Client: Which surface of the target does this nanobody cover? The target is an Hsp20/alpha crystallin family protein from Halobacteria.

Target sequence: MSANGSAEPASFPFPTQVVYEASAERLRAAVDVAPAAMDDVTVEVGSRRLRFAVDRAGTDGHLGDETTTTDDQTLERTVTPLPPGLEFGADRHAFYNNGVLTVSLETES

Starting nanobody: QVQLQESGGGLVQAGGSLRLSCTTSGFTFSRNHMSWFRQAPGEEREFVGEIEASGGTTRYADSVKGRFTISRDNAKNTFYLQMNSLKTEDTAVYYCARSLLFGGDDGNEDNYGPWGQGTQVTVSS

Co-folded model of the target and the binder:
């Protein structure tokens, strides 16, 4: 049975800004993850990669006291935002405030 | 309602082993990084180790590397701290927490929470 092809979900539908500030030797990122709550949002930092993951709870209209979150609803974006020769350093900060995830990462050569 | 509960603490002889568990509910455990901290009387809370949501990557404080191992069982919404070769300096209340950023600065308190209630580990000589 064929329908119009189901669109893949947007791979990461959250507005994202990633800026490398060379003079400060820091990478900054901001992601508008609303309406996701803090405990639905995670960040992973590798040596050169920055990965955002947002759990979008599935719609559940059948049980009023049940909230369903599934691995099928995890939305991820990985960026490799650094010029060659740089890696993320040890000074790494993240926080969530009012639907905005903010990340600030030291860089080093 | 998010809940984290540590268990498995107790009294153990130096050189011995102990396994702590942290059982969670109220959030999607398999998508969250998890961490262990500890606090001895009169000291600041100290990072012990952390496990990535995928379960493929762990990291540890230098003071416990080679002796402690973190693992997780996503089917049980539980992660563990296996502590071997225990020393009296490991005596502390151990807490589990959810981590927003895996690999983040241990002193960035905004990165961690919610927290469990803690479980006491006492290592006697």
């Amino acid at each position: 049975m064929s329908a119009n092809g189901s669109a893949e979900p947007a791979s990461f539908p959250f507005p994202t800004q990633v800026v490398y500030e060379a003079s400060a030797e820091r990478l900054r990122a901001a992601v508008d993850v609303a309406p996701a709550a803090m405990d639905d949002v995670t960040v992973e930092v590798g040596s050169r990669r920055l990965r955002f993951a947002v759990d979008r709870a599935g719609t559940d209209g059948h049980l009023g006291d049940e909230t369903t979150t599934t691995d099928d609803q995890t939305l991820e974006r990985t960026v490799t935002p650094l010029p060659p020769g740089l890696e993320f350093g040890a000074d790494r900060h993240a926080f969530y405030n009012n639907g905005v995830l903010t990340v600030s990462l030291e860089t080093e050569s | 309602q998010v809940q984290l509960q540590e268990s498995g603490g107790g009294l153990v002889q130096a050189g011995g082993s102990l396994r702590l568990s942290c059982t969670t509910s109220g959030f999607t455990f398999s998508r969250n990084h998890m961490s262990w901290f500890r606090q001895a009387p009169g000291e600041e809370r100290e990072f012990v180790g952390e496990i990535e949501a995928s379960g493929g990557t762990t990291r540890y404080a230098d003071s416990v590397k080679g002796r402690f191992t973190i693992s997780r069982d996503n089917a049980k919404n539980t992660f563990y701290l296996q502590m071997n070769s225990l020393k009296t300096e490991d005596t502390a209340v151990y807490y589990c927490a959810r981590s927003l950023l895996f690999g983040g600065d241990d002193g960035n308190e905004d990165n961690y929470g919610p927290w469990g209630q803690g479980t006491q580990v006492t290592v006697s000589s």

Consultant: Mainly the target's strands at Val41 to Val45 and Arg92 to Phe95, plus the helical Met38 and Asp39. The binder's CDR3 makes most of the contact, while CDR1 reaches target Asp55 and Thr74. Numbering is sequential along each chain, with no antibody scheme. All structures and outcomes here are computed predictions, not measurements.

Client: How does L100F with G104T, in CDR3, look for binding?

Consultant: Very poor; predicted binding deteriorates sharply. Binder Leu100 nestles among target Val41, Ala94, Phe95 and Leu101, while binder Gly104 grazes target Arg92. The variant has no reliable placement. Either added bulk or lost glycine flexibility could be responsible.

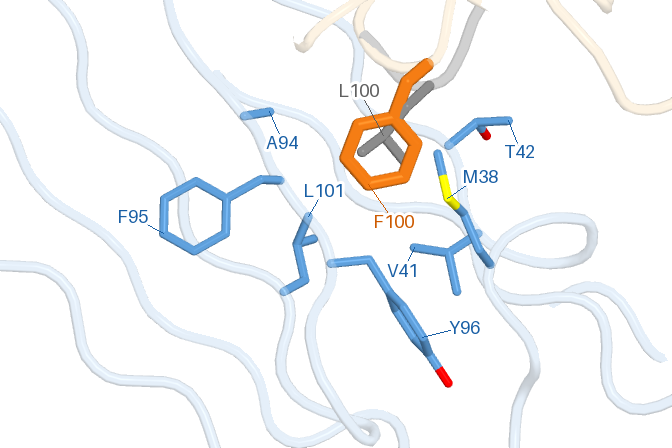
L100F near target Val41, Ala94 and Phe95, with the old side chain gray, the new one orange and target residues blue. The close-ups each come from a single predicted structure, whose polar contacts are dashed; the description keeps to bonds found in a majority of the models.

Client: Does R98K with S99G, in CDR3, do anything to binding at all?

Consultant: Yes, it greatly weakens predicted binding. Binder Arg98 hydrogen-bonds to the backbone of target Met38 and Val41, whereas binder Ser99 has no lasting contact. With both changed, no convincing complex forms, and this pair alone cannot tell us why.

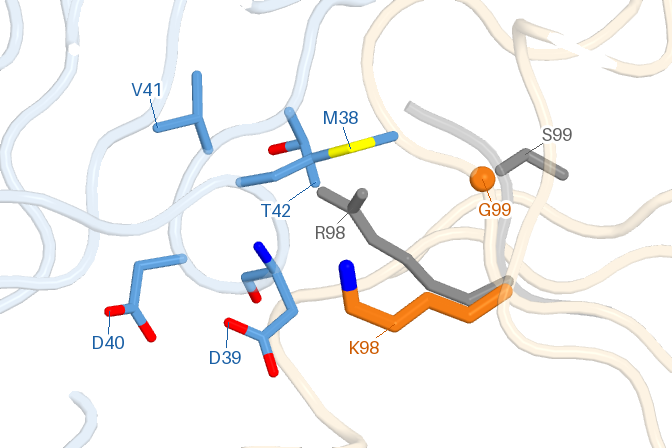
R98K and S99G overlaid on the incumbent's pose, near target Met38, Asp39 and Val41.

Client: Consider R31K with H33S, in CDR1. Does it raise, lower, or preserve binding?

Consultant: It lowers it in the prediction. Binder Lys31 keeps arginine's hydrogen bond to target Thr74 but loses the salt bridge to target Asp55. The short binder Ser33 gives up histidine's bond to the target's Val43 backbone. Either loss may matter.

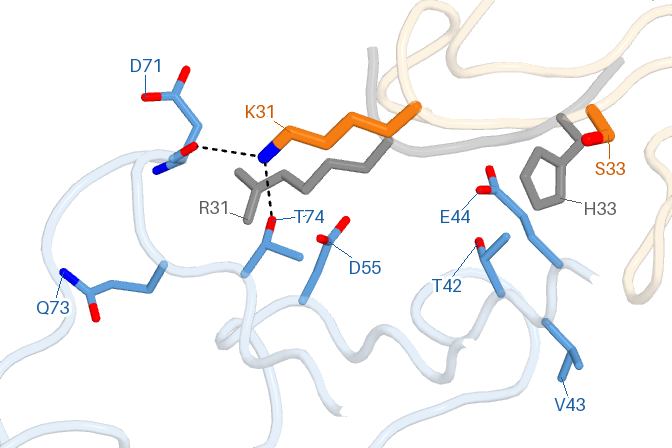
R31K and H33S with target Val43, Asp55 and Thr74.

Client: Is the CDR3 variant L101H an improvement or a regression over the incumbent, our best design so far?

Consultant: A large predicted regression. Binder Leu101 rests against a target patch including Val43, Val45 and Ala94, and with histidine the nanobody finds no dependable position. A polar ring probably suits that greasy patch poorly.

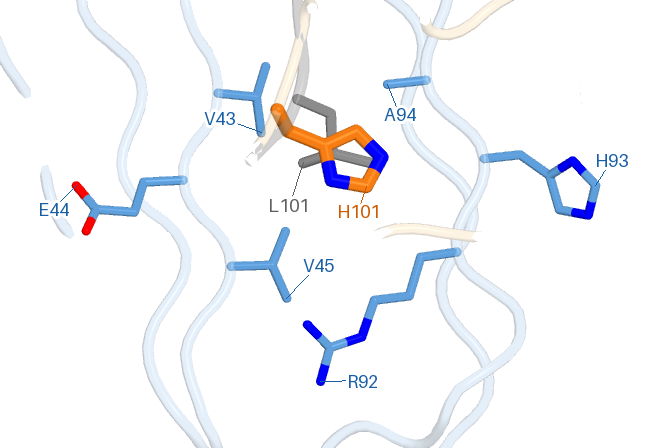
L101H beside target Val43, Val45 and Ala94.

Client: What happens to binding if we go with R98K alone?

Consultant: It is predicted to improve, making this the incumbent. Binder Lys98 still touches target Asp39 and bonds to the Val41 backbone, but trades arginine's bond to target Met38 for one to Thr42. Binder Asn32 also gains a bond to that threonine, though binder Thr28 loses its bond to target Asp55. Lysine's compact charged tip may fit better here. The earlier setback therefore points to S99G, alone or in combination.

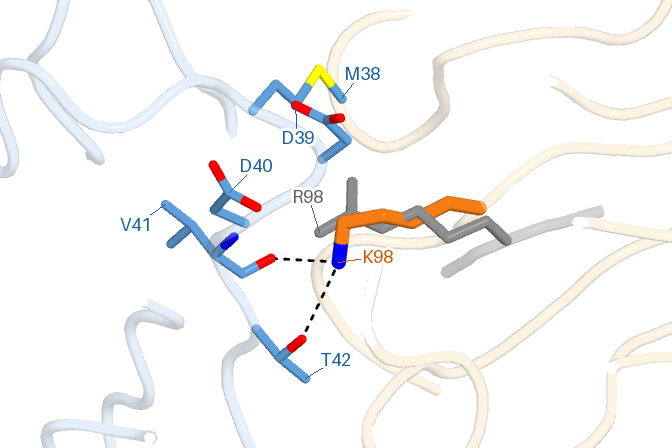
R98K with target Met38, Asp39, Val41 and Thr42.

Client: Does K98N tighten or loosen the modelled complex?

Consultant: It loosens the modelled complex. Binder Asn98 still lies against target Asp39, but lysine's bonds to target Val41 and Thr42 disappear, and new bonds elsewhere do not compensate. Asparagine is probably too short, and it lacks a charge to complement the aspartate.

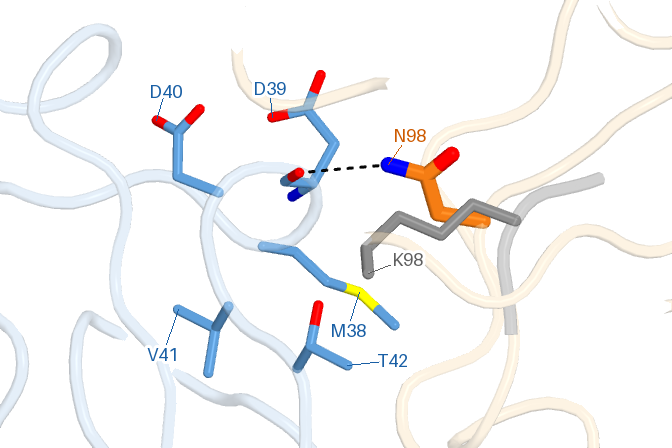
K98N near target Asp39, Val41 and Thr42.

Client: How does Y112I, in CDR3, look for binding?

Consultant: Poor; computed binding deteriorates greatly. Both side chains merely brush target Met38, so direct contacts don't explain it. Other contacts shift, with binder Lys98 losing target Thr42 and binder Leu100 losing target Met38, which suggests the tyrosine supports the loop's shape.

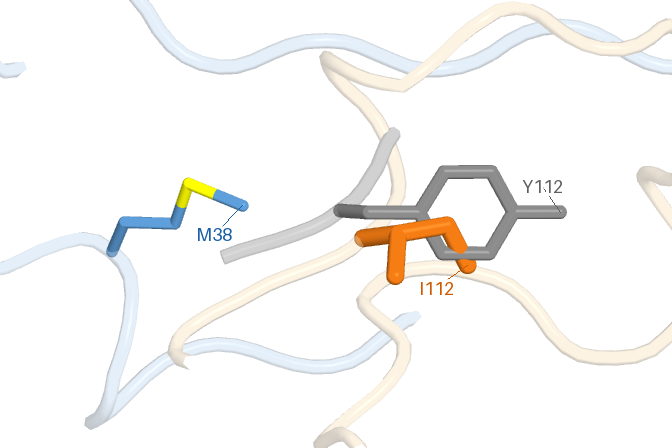
Y112I beside target Met38.

Client: Does L101I with D105S, in CDR3, do anything to binding?

Consultant: Yes, it strengthens predicted binding, and both changes join the incumbent. Binder Ile101 keeps leucine's contacts with target Val43, Val45 and Ala94, dropping Arg92. Binder Ser105 retains the backbone pairing with target Arg92 and adds hydrogen bonds to that backbone and to target Asp91. Replacing an acid with a hydroxyl near an aspartate plausibly helps, but neither change is isolated.

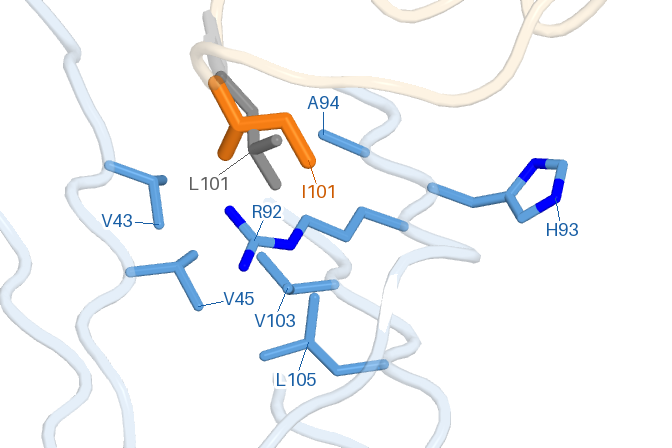
L101I among target Val43, Val45 and Ala94.

Client: Consider I101R with S105E. Does it raise, lower, or preserve binding?

Consultant: It lowers predicted binding steeply. No trustworthy arrangement replaces the isoleucine's packing and the serine's bonds. Arginine would bring charge to the target's valines, and glutamate an acid near target Asp91; either could be costly.

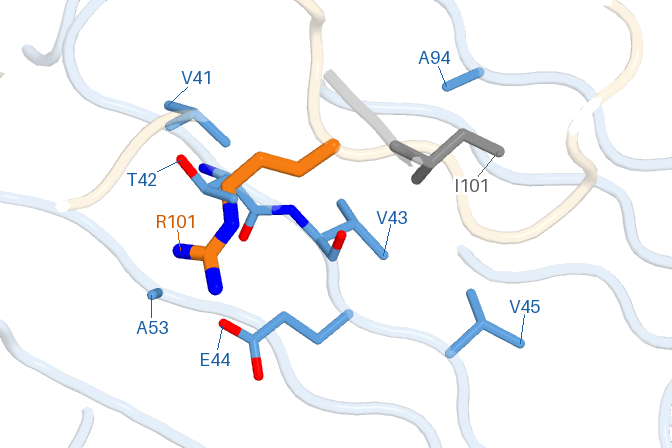
I101R overlaid on the incumbent's pose, near target Val43, Val45 and Ala94.

Client: Is N108I with D110W, in CDR3, an improvement or a regression?

Consultant: A predicted regression. Binder positions 108 and 110 still touch target His93 and Phe95 respectively, but isoleucine cannot make asparagine's side-chain hydrogen bond to the target's Ala94 backbone. That may be the cost, and the larger tryptophan finds no new partner.

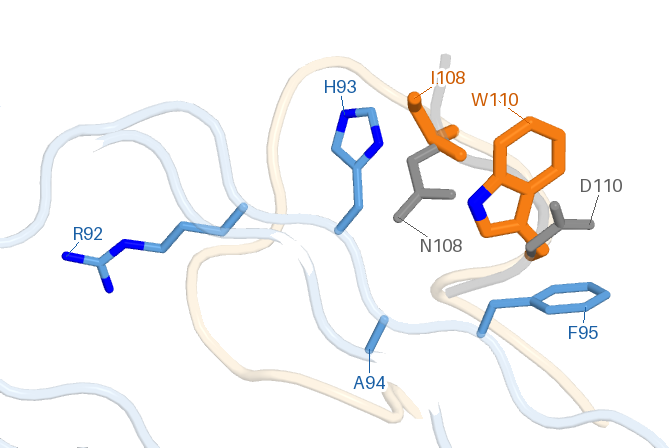
N108I and D110W with target His93, Ala94 and Phe95.

Client: What happens if we go with S30I in CDR1 and G55E in CDR2?

Consultant: Predicted binding improves, and both changes carry forward. Neither position makes a persistent contact with the target before or after, so the contacts leave this gain unexplained.

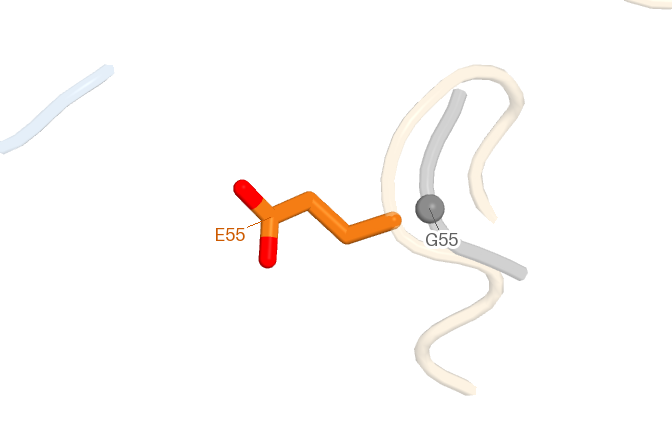
G55E, with no target residue close enough to be drawn.

Client: Does R31Y in CDR1, with S105D in CDR3, tighten or loosen the complex?

Consultant: It loosens the modelled complex considerably. Binder Tyr31 exchanges arginine's contact with target Thr74 for a bond from its own backbone to target Thr42. Binder Asp105 keeps only the backbone pairing with target Arg92, losing serine's bond to target Asp91. Repulsion between those acids could contribute, though the two changes cannot be separated.

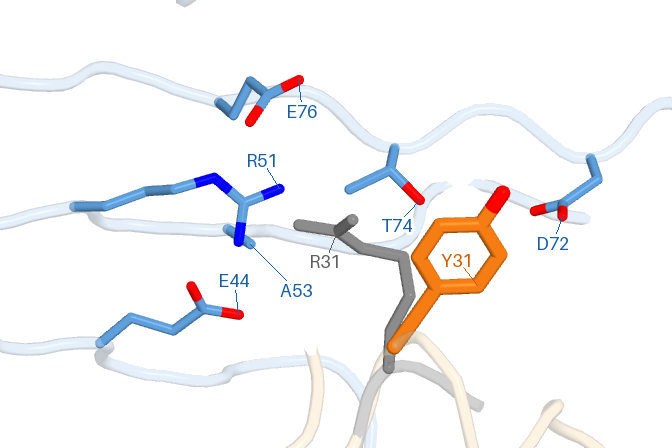
R31Y near target Glu44, Arg51 and Thr74.

Client: How does L100F with N108A look for binding?

Consultant: Poor; binding is expected to deteriorate. Binder Phe100 keeps the backbone pairing with target Val43 and reaches target Tyr96, but loses leucine's contacts with target Val41 and Leu101. Binder Ala108 loses the bond to target Ala94 and only skims His93. A poorly seated ring, the missing bond, or both may be responsible.

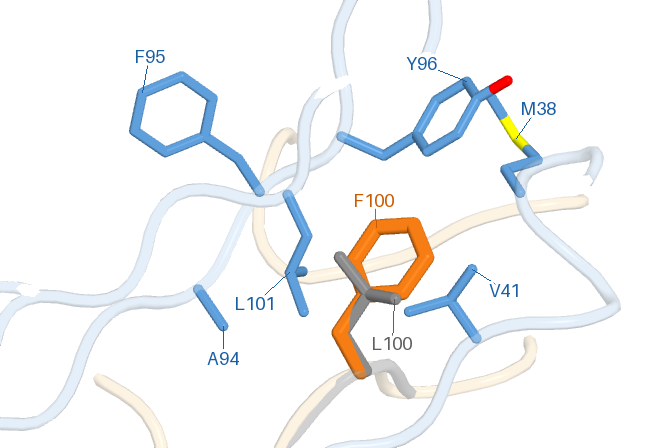
L100F among target Val41, Phe95, Tyr96 and Leu101.

Client: Does K98R with N108A do anything to binding?

Consultant: Yes, it weakens computed binding severely. Binder Arg98 keeps lysine's partners and adds a bond to the target's Met38 backbone, while binder Ala108 loses hold of target His93 and Ala94. Backbone bonds from binder Phe102 and Asn111 to that strand also vanish. Arginine's extra bond evidently does not rescue the pair.

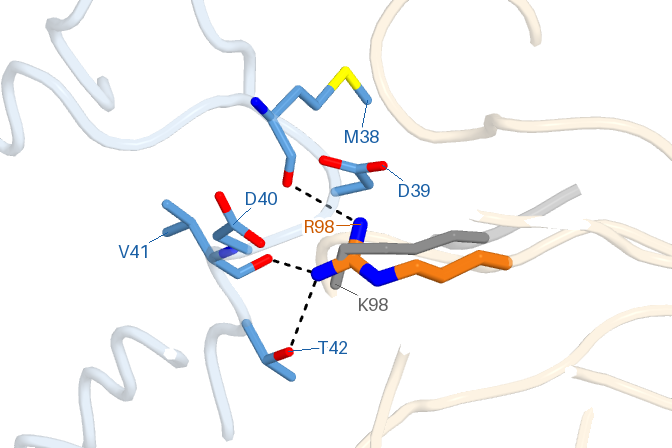
K98R beside target Met38, Val41 and Thr42.

Client: Consider I101M with S105N. Does it raise, lower, or preserve binding?

Consultant: It lowers it, as modelled. Binder Met101 extends beyond isoleucine's patch to target Arg92, His93 and Leu105, and binder Asn105 adds a bond to target His93. Yet binder Phe102 and Asn111 lose their backbone bonds to target Arg92 and Ala94. The longer side chains may nudge the loop out of alignment.

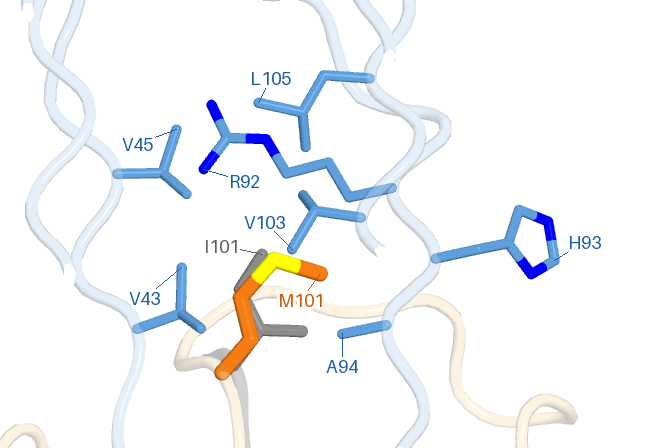
I101M with target Val43, Val45, His93 and Leu105.

Client: Is K98R with E109S, in CDR3, an improvement or a regression over the incumbent?

Consultant: A major predicted regression. Binder Arg98 again keeps lysine's partners and adds target Met38, while binder position 109 has no stable contact either way. The contacts don't account for the drop, although its direction agrees with the earlier preference for lysine.

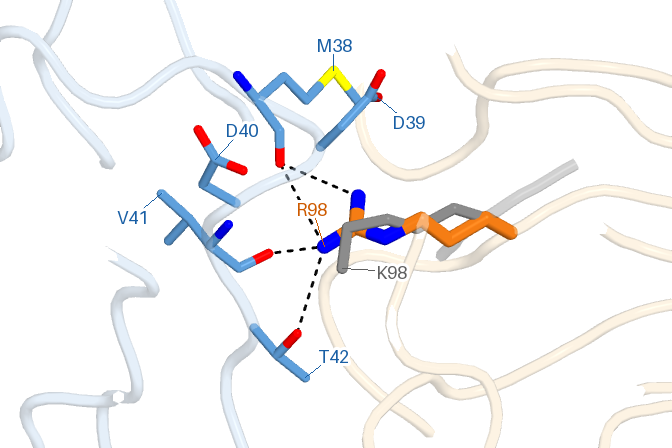
K98R near target Met38, Asp39 and Thr42.

Client: What happens to binding if we go with K98N and L100V?

Consultant: Predicted binding gets much weaker. The incumbent's Lys98 and Leu100 both engage target Val41 and its surroundings, but this variant cannot be placed with confidence. Asparagine is already unfavorable alone, and the shorter valine may also underfill the hydrophobic site.

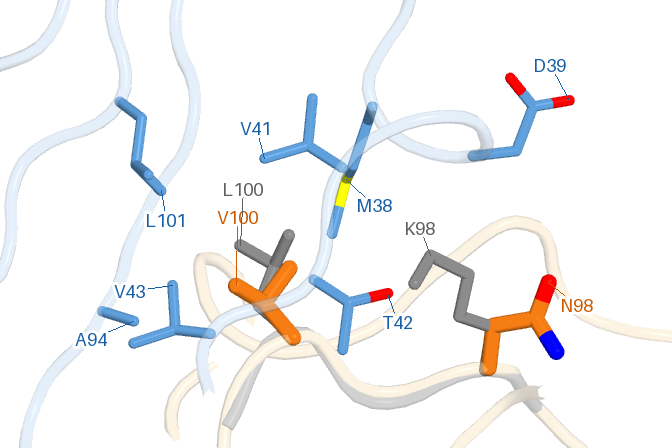
K98N and L100V overlaid on the incumbent's pose, near target Asp39, Val41 and Ala94.

Client: Does F102H with G103A, in CDR3, tighten or loosen the complex?

Consultant: It loosens the computed complex. Binder His102 keeps its backbone bond to target Arg92 and adds one to target Val43, while binder Ala103, like glycine, hardly meets target Ala90 and Arg92. Elsewhere, binder Arg31 regains its salt bridge to target Asp55, but binder Asn111 loses its pairing with target Ala94, and binder Glu52 approaches the like-charged target Glu44. Those shifts may outweigh the gains.

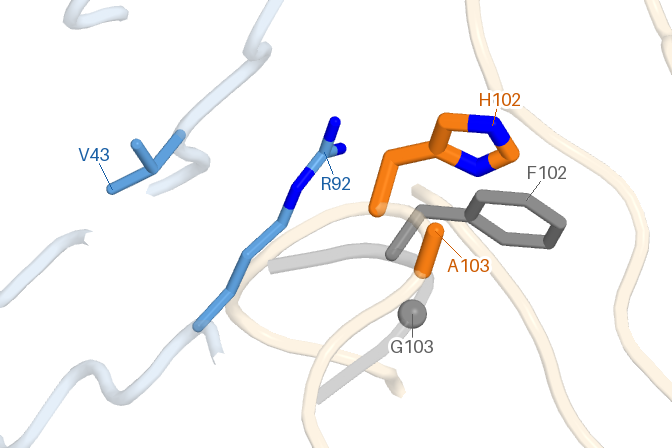
F102H and G103A beside target Val43 and Arg92.

Client: Which design comes out best overall?

Consultant: The incumbent carrying S30I, G55E, R98K, L101I and D105S. Its predicted binding is far better than the starting design's, and its interface is modelled with confidence.

Final sequence: QVQLQESGGGLVQAGGSLRLSCTTSGFTFIRNHMSWFRQAPGEEREFVGEIEASEGTTRYADSVKGRFTISRDNAKNTFYLQMNSLKTEDTAVYYCAKSLIFGGSDGNEDNYGPWGQGTQVTVSS

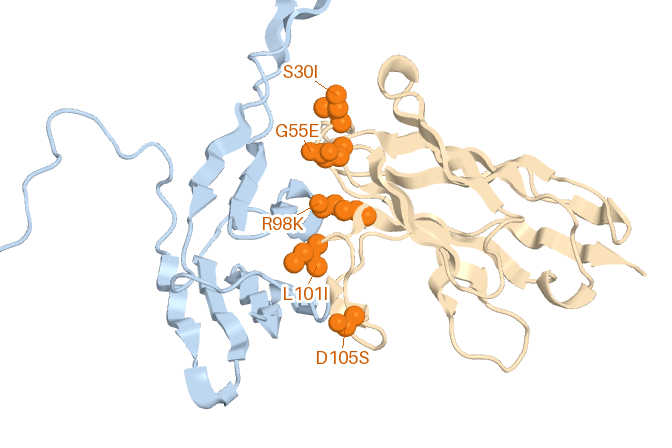
The whole final complex, with the target pale blue, the binder pale orange and side chains that differ from the start as orange spheres.

Client: So what does this target want from a binder?

Consultant: The predictions favor a CDR3 that fills the hydrophobic surface between the target's strands and hydrogen-bonds along their backbones. At its center they favor medium-sized aliphatic side chains: binder Leu100 against target Val41, Phe95 and Leu101, and binder Ile101 against target Val43, Val45 and Ala94.

Around those, they favor binder Lys98 by target Asp39 and Thr42, a small neutral donor such as binder Ser105 by target Asp91, and binder Asn108 bonding to target Ala94. They also support keeping binder Arg31, His33 and Tyr112, along with the unexplained Ile30 and Glu55 pair. Many of these preferences rest on paired changes, so individual credit is uncertain.

On the binder, they disfavor polar or charged side chains at 101, acids at 105, arginine or asparagine at 98, glycine at 99, and a larger or smaller residue at 100. Extra contacts are no guarantee: several variants gain some, lose the backbone pairing between binder Asn111 and target Ala94, and are predicted to bind more weakly.